# Mutating a minibinder against a Ruminococcus YezG family immunity protein

This site posed a problem of mixed chemistry. A target helix displayed methionine, tyrosine and leucine among charged side chains, and a neighbouring loop carried an arginine. A binder had to cover the greasy part without stranding the polar groups away from water or a partner.

The target was a YezG family immunity protein from Ruminococcus: MEAINLLQKELGQFLVQIMPVEWSKICFYSECNSGRCSAWFAFIEKKTGIICTQDFFWDRYNSYPISKMEVYLKLTDFVIALHNAYKDKFGPEKVWHTLSYTVTNDCKFHIDLGYEDKDVSVMRTHEEVFKNFFGVPYEYIEGKYPY

The starting design was a helical minibinder of 82 residues: NLKEVLEEIGKMAEGMSPEAREAMKSVLKVMKNGPTPESVKQAINSMKNLLENADDEELNKSDREVLEKLIAFLEAILKELQ

Backbone model:
Amino acid sequence: MEAINLLQKELGQFLVQIMPVEWSKICFYSECNSGRCSAWFAFIEKKTGIICTQDFFWDRYNSYPISKMEVYLKLTDFVIALHNAYKDKFGPEKVWHTLSYTVTNDCKFHIDLGYEDKDVSVMRTHEEVFKNFFGVPYEYIEGKYPY
Amino acid sequence: NLKEVLEEIGKMAEGMSPEAREAMKSVLKVMKNGPTPESVKQAINSMKNLLENADDEELNKSDREVLEKLIAFLEAILKELQ
Repeated sequence: MEAINLLQKELGQFLVQIMPVEWSKICFYSECNSGRCSAWFAFIEKKTGIICTQDFFWDRYNSYPISKMEVYLKLTDFVIALHNAYKDKFGPEKVWHTLSYTVTNDCKFHIDLGYEDKDVSVMRTHEEVFKNFFGVPYEYIEGKYPY
Repeated sequence: NLKEVLEEIGKMAEGMSPEAREAMKSVLKVMKNGPTPESVKQAINSMKNLLENADDEELNKSDREVLEKLIAFLEAILKELQ
């Protein structure tokens, strides 16, 4: 449990570290299946209330110094390490396949792990993930640069 | 240039295999350490060998597209170095 707690903390610290401006909420989603790991994040800008997803992150913050590829690799390194720590602790039969991670600016975070049947081979779409985190349809935000 | 390639690959990179992730890291390391003809050739050959030898369960279509873009980028770098 010590390694799991440390990895969860480090993932949260990295999510905060990559924020380009003050934020009120950070959301991160990952699916792990068959040695593959996705990474999707979004955050709410504190000043504007705008929801910025990773799909538009580099368009909105075009001077951001870390590439999309580098952020993907670092996020998935953390998730793979966490996934392996769970397998080591609880065995391969009790390992999760989905991770939802939120950080709010009141220093609270929440982690939800999904143990759904891994035979479901379809990764959730970005639209589904967005709706689960924010309670509104993705197309409401797809106005390219919501203001 | 490197930034544009990393952005294009970043759009494609979703659920990458362990092998594709390691290739992506290797390209970043070559570029950060100052690419040489030898290091670039070695990275290209490693990715070509992976593409030739992996079955479709080890490398899916997205993995292969990423590797092919990385190879093309490094081949352009190699021409500039020679």

All structures and effects on binding described here were computed, and none was measured at the bench. Each variant was built on the best design so far and compared with it. Residues belong to the binder unless identified as the target's.

## G15L, L28F and N60Q

Loop residue Gly15 hydrogen bonded through its backbone to target Arg36 and Tyr72. Leu28 in helix 2 lay against target Met69 and Glu70, while Asn60, in another loop, grazed target Arg36.

Applied together, the mutations were predicted to be highly detrimental to binding. Leu15 reached target Cys37, Ser38 and Met123 but lost the tyrosine bond, Phe28 traded target Met69 for Leu73, and Gln60 leaned on the arginine. The added bulk may have disturbed the fit along the target helix.

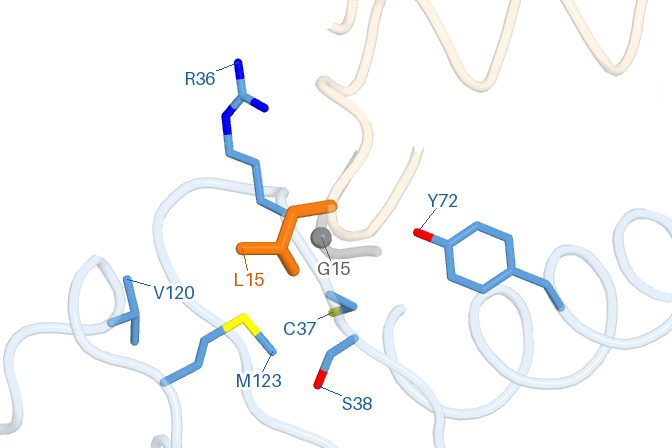
G15L beside target Arg36, Cys37, Ser38 and Tyr72, with the old residue gray, the new one orange and the target blue. In every panel, a dashed line is a polar contact in that particular model; the text goes by what most predictions agree on, which may be fewer bonds.

## R21V and D63W

Arg21 in helix 2 formed a salt bridge with target Asp77, hydrogen bonded to target Thr76 and the Leu73 backbone, and rested on target Leu73 and Ile80. Asp63 in helix 4 paired with target Arg36.

With these mutations, the computed verdict was severe impairment. Val21 touched only target Thr76, and Trp63 found no lasting partner. Lost reach and lost charge pairing were both plausible causes.

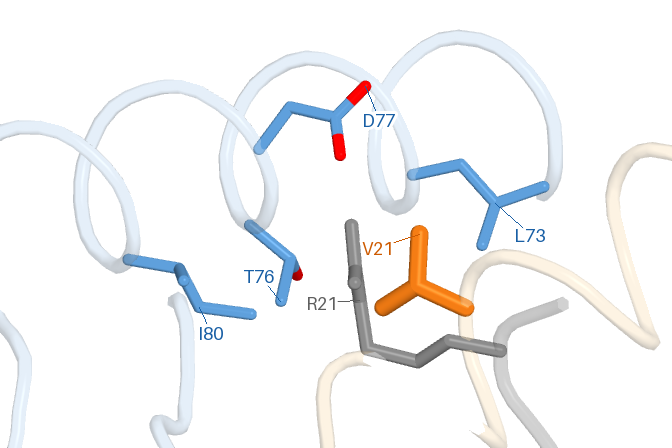
R21V with target Leu73, Thr76, Asp77 and Ile80.

## A13L and M16A

Loop residues Ala13 and Met16 both sat against target Tyr72, which also hydrogen bonded to the binder's Met16 backbone.

Swapping in the pair left a weaker predicted binder. Leu13 added contact with target Met69 and Ala16 kept its contacts, but Gly15 lost its bond to the tyrosine. Redistributing bulk may have reseated the loop less favorably.

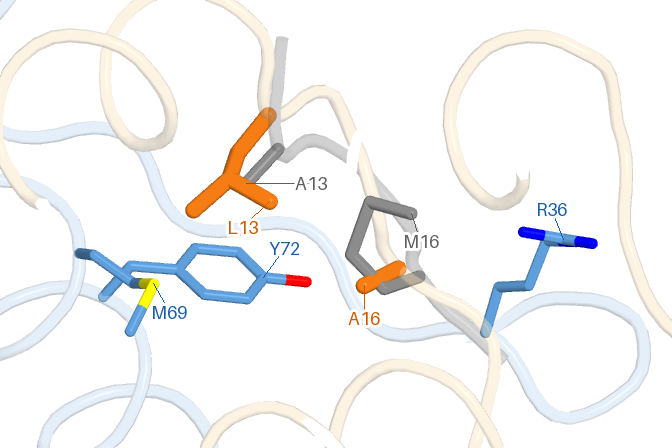
A13L and M16A near target Arg36, Met69 and Tyr72.

## M31L, E68R and E75K

Met31 in helix 2 had no consistent contact with the target, nor did Glu68 or Glu75 in helix 4.

Predicted affinity rose, and all three mutations were carried forward. The new side chains also stayed off the target. Elsewhere, Leu70 met target Met69, Lys32 approached the like-charged target Lys74, and Ile9 and Pro18 lost contacts. These changes did not clearly explain the gain, which may have come from internal packing or overall charge.

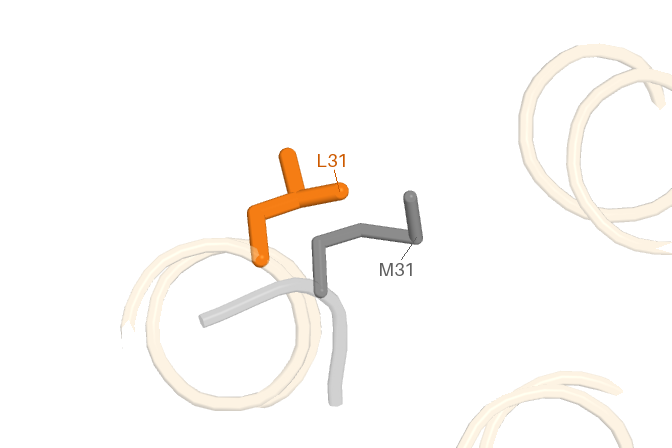
M31L, with no target residue near enough to draw.

## R21H and K32H

Arg21 spanned the target patch from Leu73 to Ile80. Lys32, farther along helix 2, paired with target Glu70 while lying near target Lys74.

The modelled result was a large loss relative to the best design so far. His21 kept the packing and a hydrogen bond to target Thr76 but lacked the salt bridge, and His32 disengaged. Shorter, mostly neutral histidines probably served this acidic face poorly. Backbone bonds from Gly15 and Met16 also disappeared.

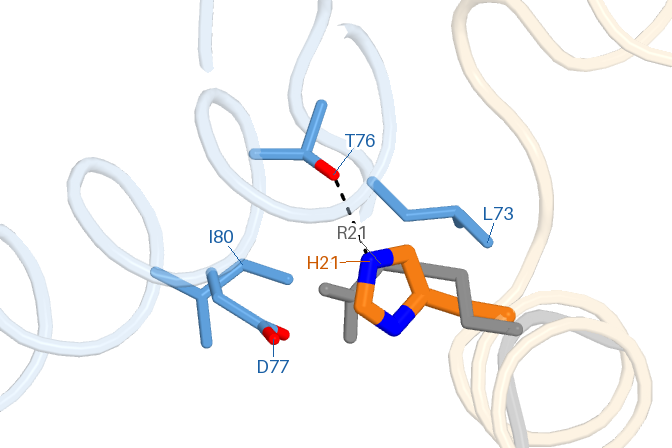
R21H beside target Leu73, Thr76, Asp77 and Ile80.

## E7D and E14K

Glu7 in helix 1 lay against target Trp58. Loop residue Glu14 touched target Ser38 and hydrogen bonded to the backbone of target Ala39.

Association was predicted to be favored over the best design so far, and both mutations were kept. Asp7 settled against target Ser67 and Lys68, bonding to the latter's backbone, while Lys14 only brushed target Tyr72. Lys3 gained contact with target Pro65 and Ser67, and Leu6 formed a backbone-to-backbone bond with target Met69.

Aspartate is well suited to accepting hydrogen bonds from exposed amides at the start of a helix. That may have helped seat helix 1, although neither mutation was tried alone.

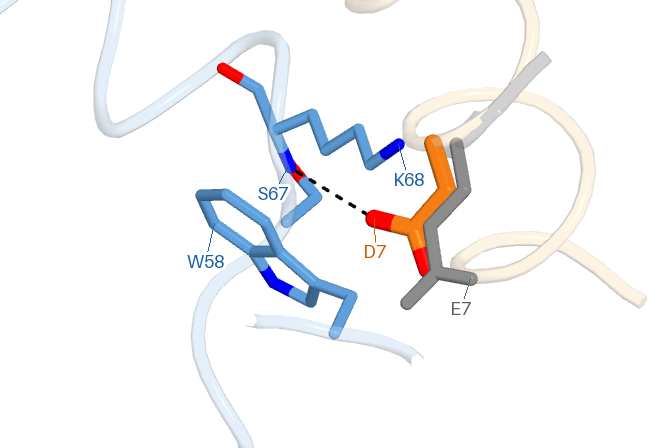
E7D among target Trp58, Ser67 and Lys68.

## L2Y, R21F and M24L

Leu2 in helix 1 had no regular target partner, Arg21 held its polar network, and Met24 in helix 2 covered target Met69 and Leu73.

The combination was predicted to be strongly detrimental. Tyr2 stayed unengaged, Phe21 covered the arginine's patch without polar bonds, and Leu24 kept the methionine's partners. Leu6, however, lost target Ser67 and its backbone bond to target Met69. Altered packing under helix 2 may have loosened helix 1.

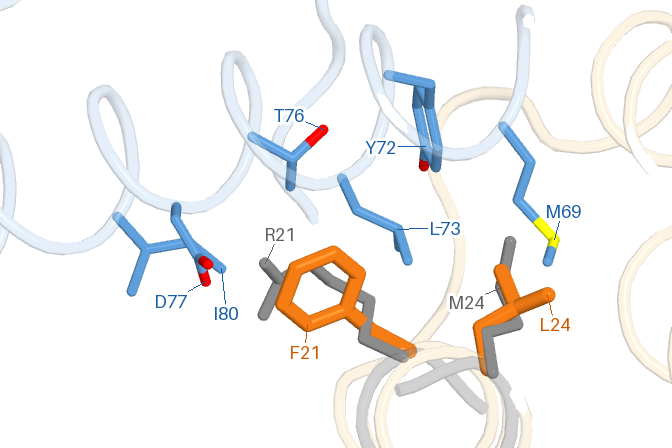
R21F and M24L facing target Met69, Leu73, Thr76 and Asp77.

## L6F, S17G and L70Q

Leu6 in helix 1 fitted against target Ser67 and Met69, and Leu70 in helix 4 touched the same methionine. Loop residue Ser17 skimmed target Arg36.

The predicted verdict was major impairment, with a shifted binding orientation. Phe6 lay on target Lys68, Met69 and Tyr72, Gly17 remained peripheral, Gln70 lost contact, and Lys3 left its site. A larger ring, a looser loop or less hydrophobic cover could each have contributed.

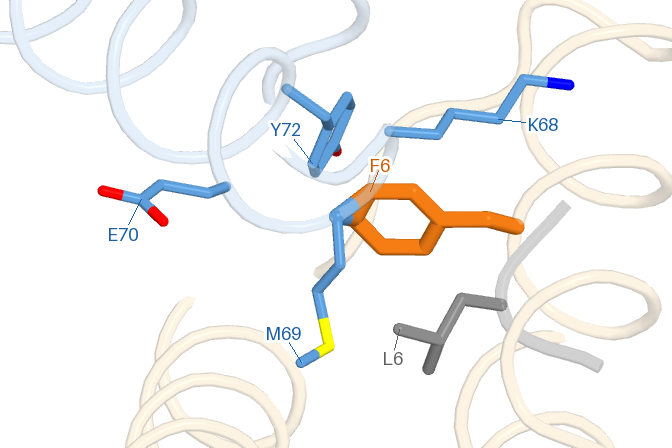
L6F near target Lys68, Met69 and Tyr72, with the old binder overlaid on the new pose.

## K3Q and L6A

Lys3 in helix 1 bonded to the backbone of target Tyr64 and lay along target Pro65 and Ser67. Leu6 held target Ser67 and Met69.

These substitutions left a much weaker binder in the prediction. Gln3 merely grazed target Trp58, and Ala6 touched target Lys68. Asp7 gained a salt bridge to that lysine but lost the bond to its backbone, suggesting that a new charge pair could not make up for a poorly seated helix.

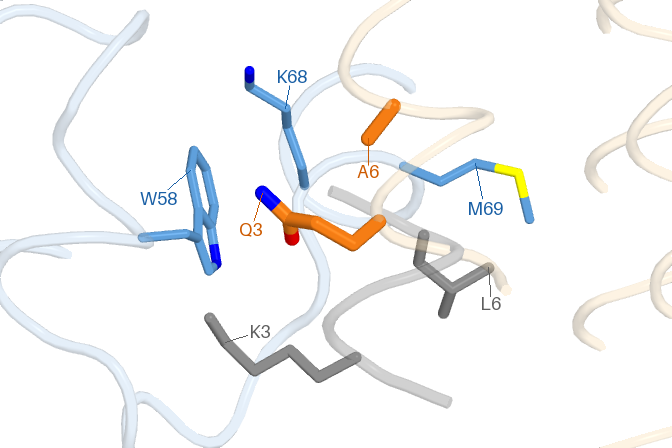
K3Q and L6A with target Trp58, Lys68 and Met69, the old binder superimposed on the new pose.

## M16V and M24L

Met16 engaged target Tyr72 through packing and a backbone hydrogen bond, while Met24 lay across target Met69 and Leu73.

Computed affinity fell sharply. Val16 made only glancing contacts. Leu24 again kept its partners, and Leu6 again lost its backbone bond. Branched side chains may have fitted less well than the flexible methionines.

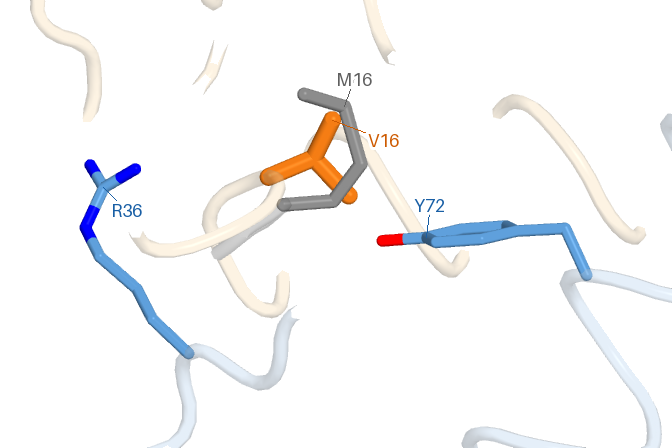
M16V near target Arg36 and Tyr72.

## K3Q and M24L

Lys3 gripped the target loop at Tyr64, Pro65 and Ser67, and Met24 rested on target Met69 and Leu73.

The predicted result was a heavy loss. The binder shifted, Gln3 let go, and Leu6 and Asp7 left target Ser67, although Leu24 retained its neighbours. Loss of the Leu6 backbone bond had now recurred in every M24L variant, which cast suspicion on that mutation without isolating it.

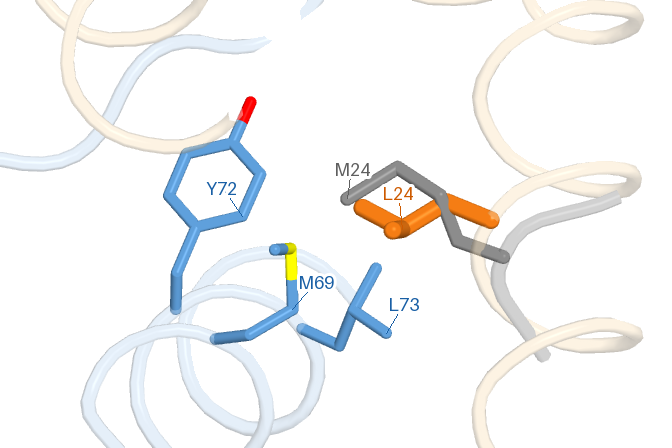
M24L against target Met69, Tyr72 and Leu73.

## E58K and D63P

Both original residues held target Arg36, loop residue Glu58 through its backbone and Asp63 in helix 4 through a salt bridge.

Modelled association was strongly disfavored. The binder could not be placed reliably, so no new contacts could be read. Removing negative charge near an arginine was a plausible cause, as was putting proline into a helix.

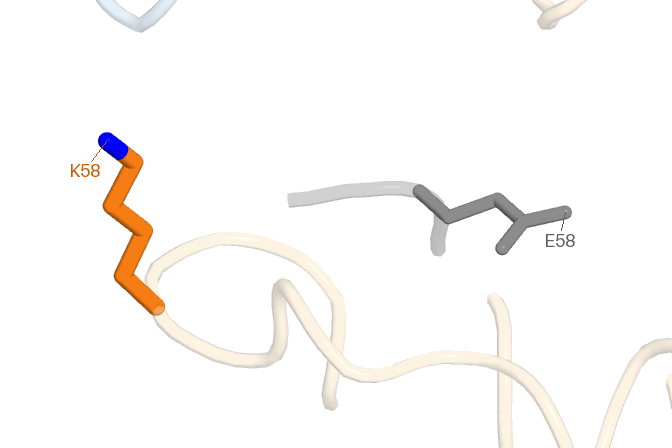
E58K, with the variant overlaid on the earlier design's pose and no target residue close enough to show.

## G15T and R21F

The Gly15 backbone bonded to target Arg36, and Arg21 made its polar contacts with target Leu73, Thr76 and Asp77.

The pair was predicted to be about neutral for binding and was not carried forward. Thr15 kept the backbone bond, added one to target Tyr72, and touched target Arg36 and Cys37. Phe21 spread over target Tyr72, Leu73, Thr76, Asp77 and Ile80. The salt bridge thus appeared replaceable here, perhaps through broad aromatic packing, compensation by threonine, or both.

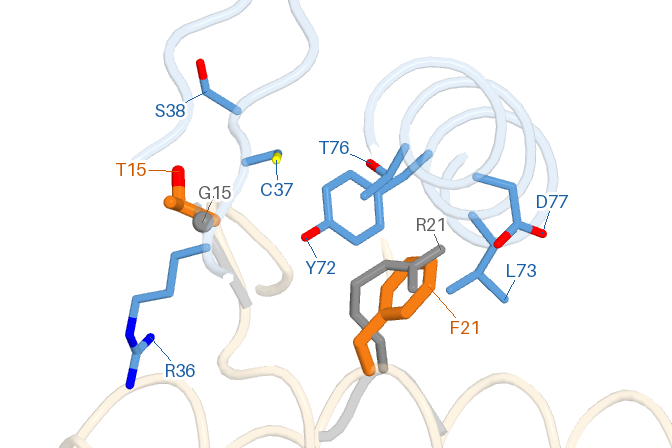
G15T and R21F with target Arg36, Cys37, Tyr72, Leu73 and Asp77.

## K3Q, L6F and G15S

Lys3 and Leu6 lined the target stretch from Tyr64 to Met69, and Gly15 bonded to target Arg36.

With these mutations introduced, the computed verdict was impairment. Gln3 kept its hydrogen bond but lost target Pro65. Phe6 touched target Met69 without the backbone bond, and Ser15 added contact with target Ser38. A poorer fit of helix 1 probably outweighed anything gained in the loop.

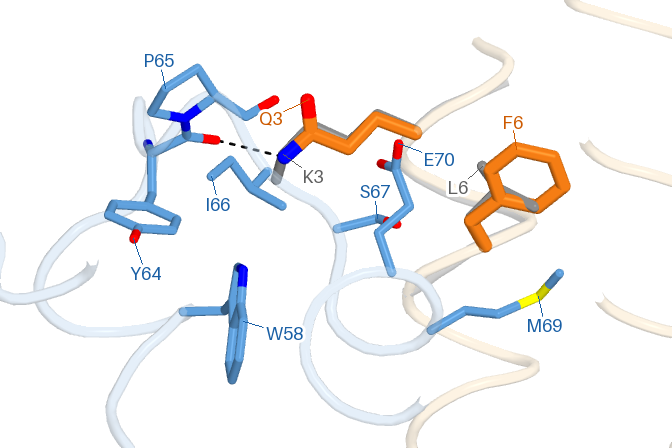
K3Q and L6F along target Tyr64, Pro65, Ser67 and Met69.

## L6R and D7G

Leu6 and Asp7 both touched target Ser67 and bonded to the backbones of target Met69 and Lys68, respectively.

The swap left a far weaker predicted binder, sitting in a different position. Arg6 scarcely reached target Lys68, Gly7 had no stable partner, and Lys3 lost its hold. Placing a positive charge near lysine and a flexible glycine in the helix likely undermined this end of the interface.

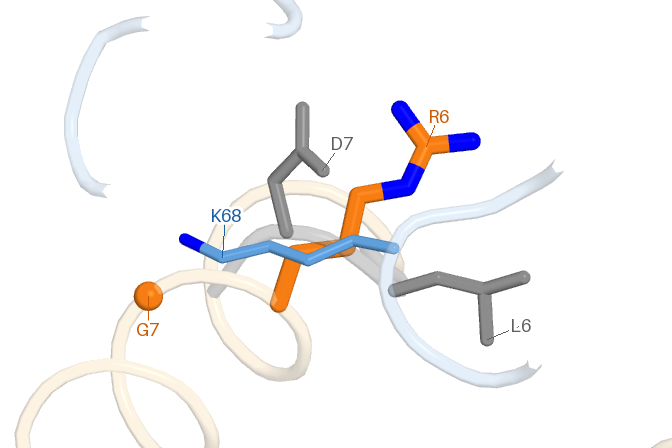
L6R and D7G near target Lys68, with the old binder laid over the new pose.

## L6S and A13M

Leu6 rested on target Ser67 and Met69, and loop residue Ala13 on target Tyr72.

Expected affinity fell, and the binder moved. Ser6 touched target Lys68, Met13 reached target Thr125 and His126, and Lys3 lost its contacts with the target loop. The new packing apparently did not repay what was given up.

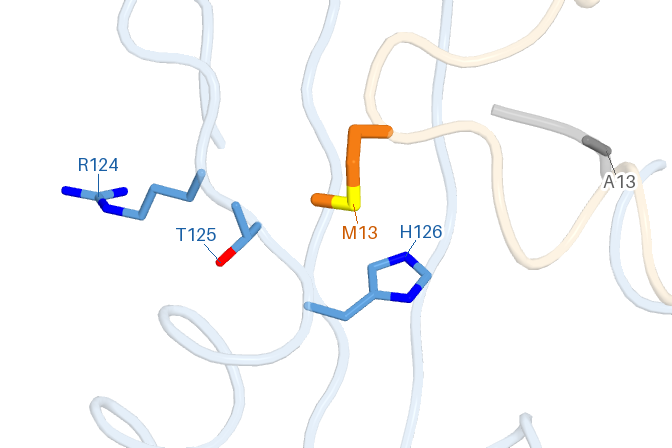
A13M near target Arg124, Thr125 and His126, with the old binder aligned to the new pose.

## The best design and what the target wants

The best design overall carried E7D, E14K, M31L, E68R and E75K. It was predicted to bind better than the start, with a confidently modelled interface.

Its sequence was: NLKEVLDEIGKMAKGMSPEAREAMKSVLKVLKNGPTPESVKQAINSMKNLLENADDEELNKSDREVLRKLIAFLKAILKELQ

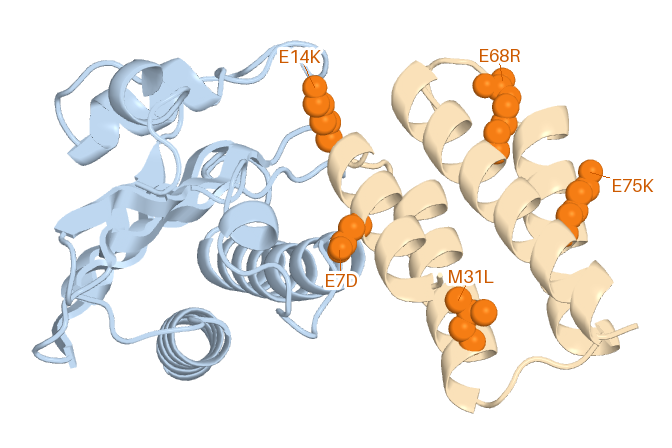
The final complex, with the target pale blue, the binder pale orange and the mutated side chains as orange spheres.

The predictions favored a closely fitted hydrophobic centre, with Leu6, Ile9, Met24, Leu28 and Leu70 around target Met69, and small Ala13 and flexible Met16 against target Tyr72. Beside it, they favored polar side chains able to reach the target backbone, namely long Lys3 and short Asp7.

At the edges, they favored complementary charges: Asp63 at target Arg36, supported by the Gly15 and Glu58 backbones, and Arg21 and Lys25 at target Asp77. Position 21 seemed to need a large side chain covering target Leu73 through Ile80, with phenylalanine matching arginine only alongside G15T. Both improvements also made the binder more positive, though charge was never tested separately.

The predictions argued against replacing Leu6, enlarging Ala13, shortening Met16, branching Met24 or removing Asp63. Each was tried only alongside other mutations, so these are recurring patterns rather than isolated effects. Extra contacts were a poor guide, particularly when helix 1 lost its hydrogen bonds to the target backbone.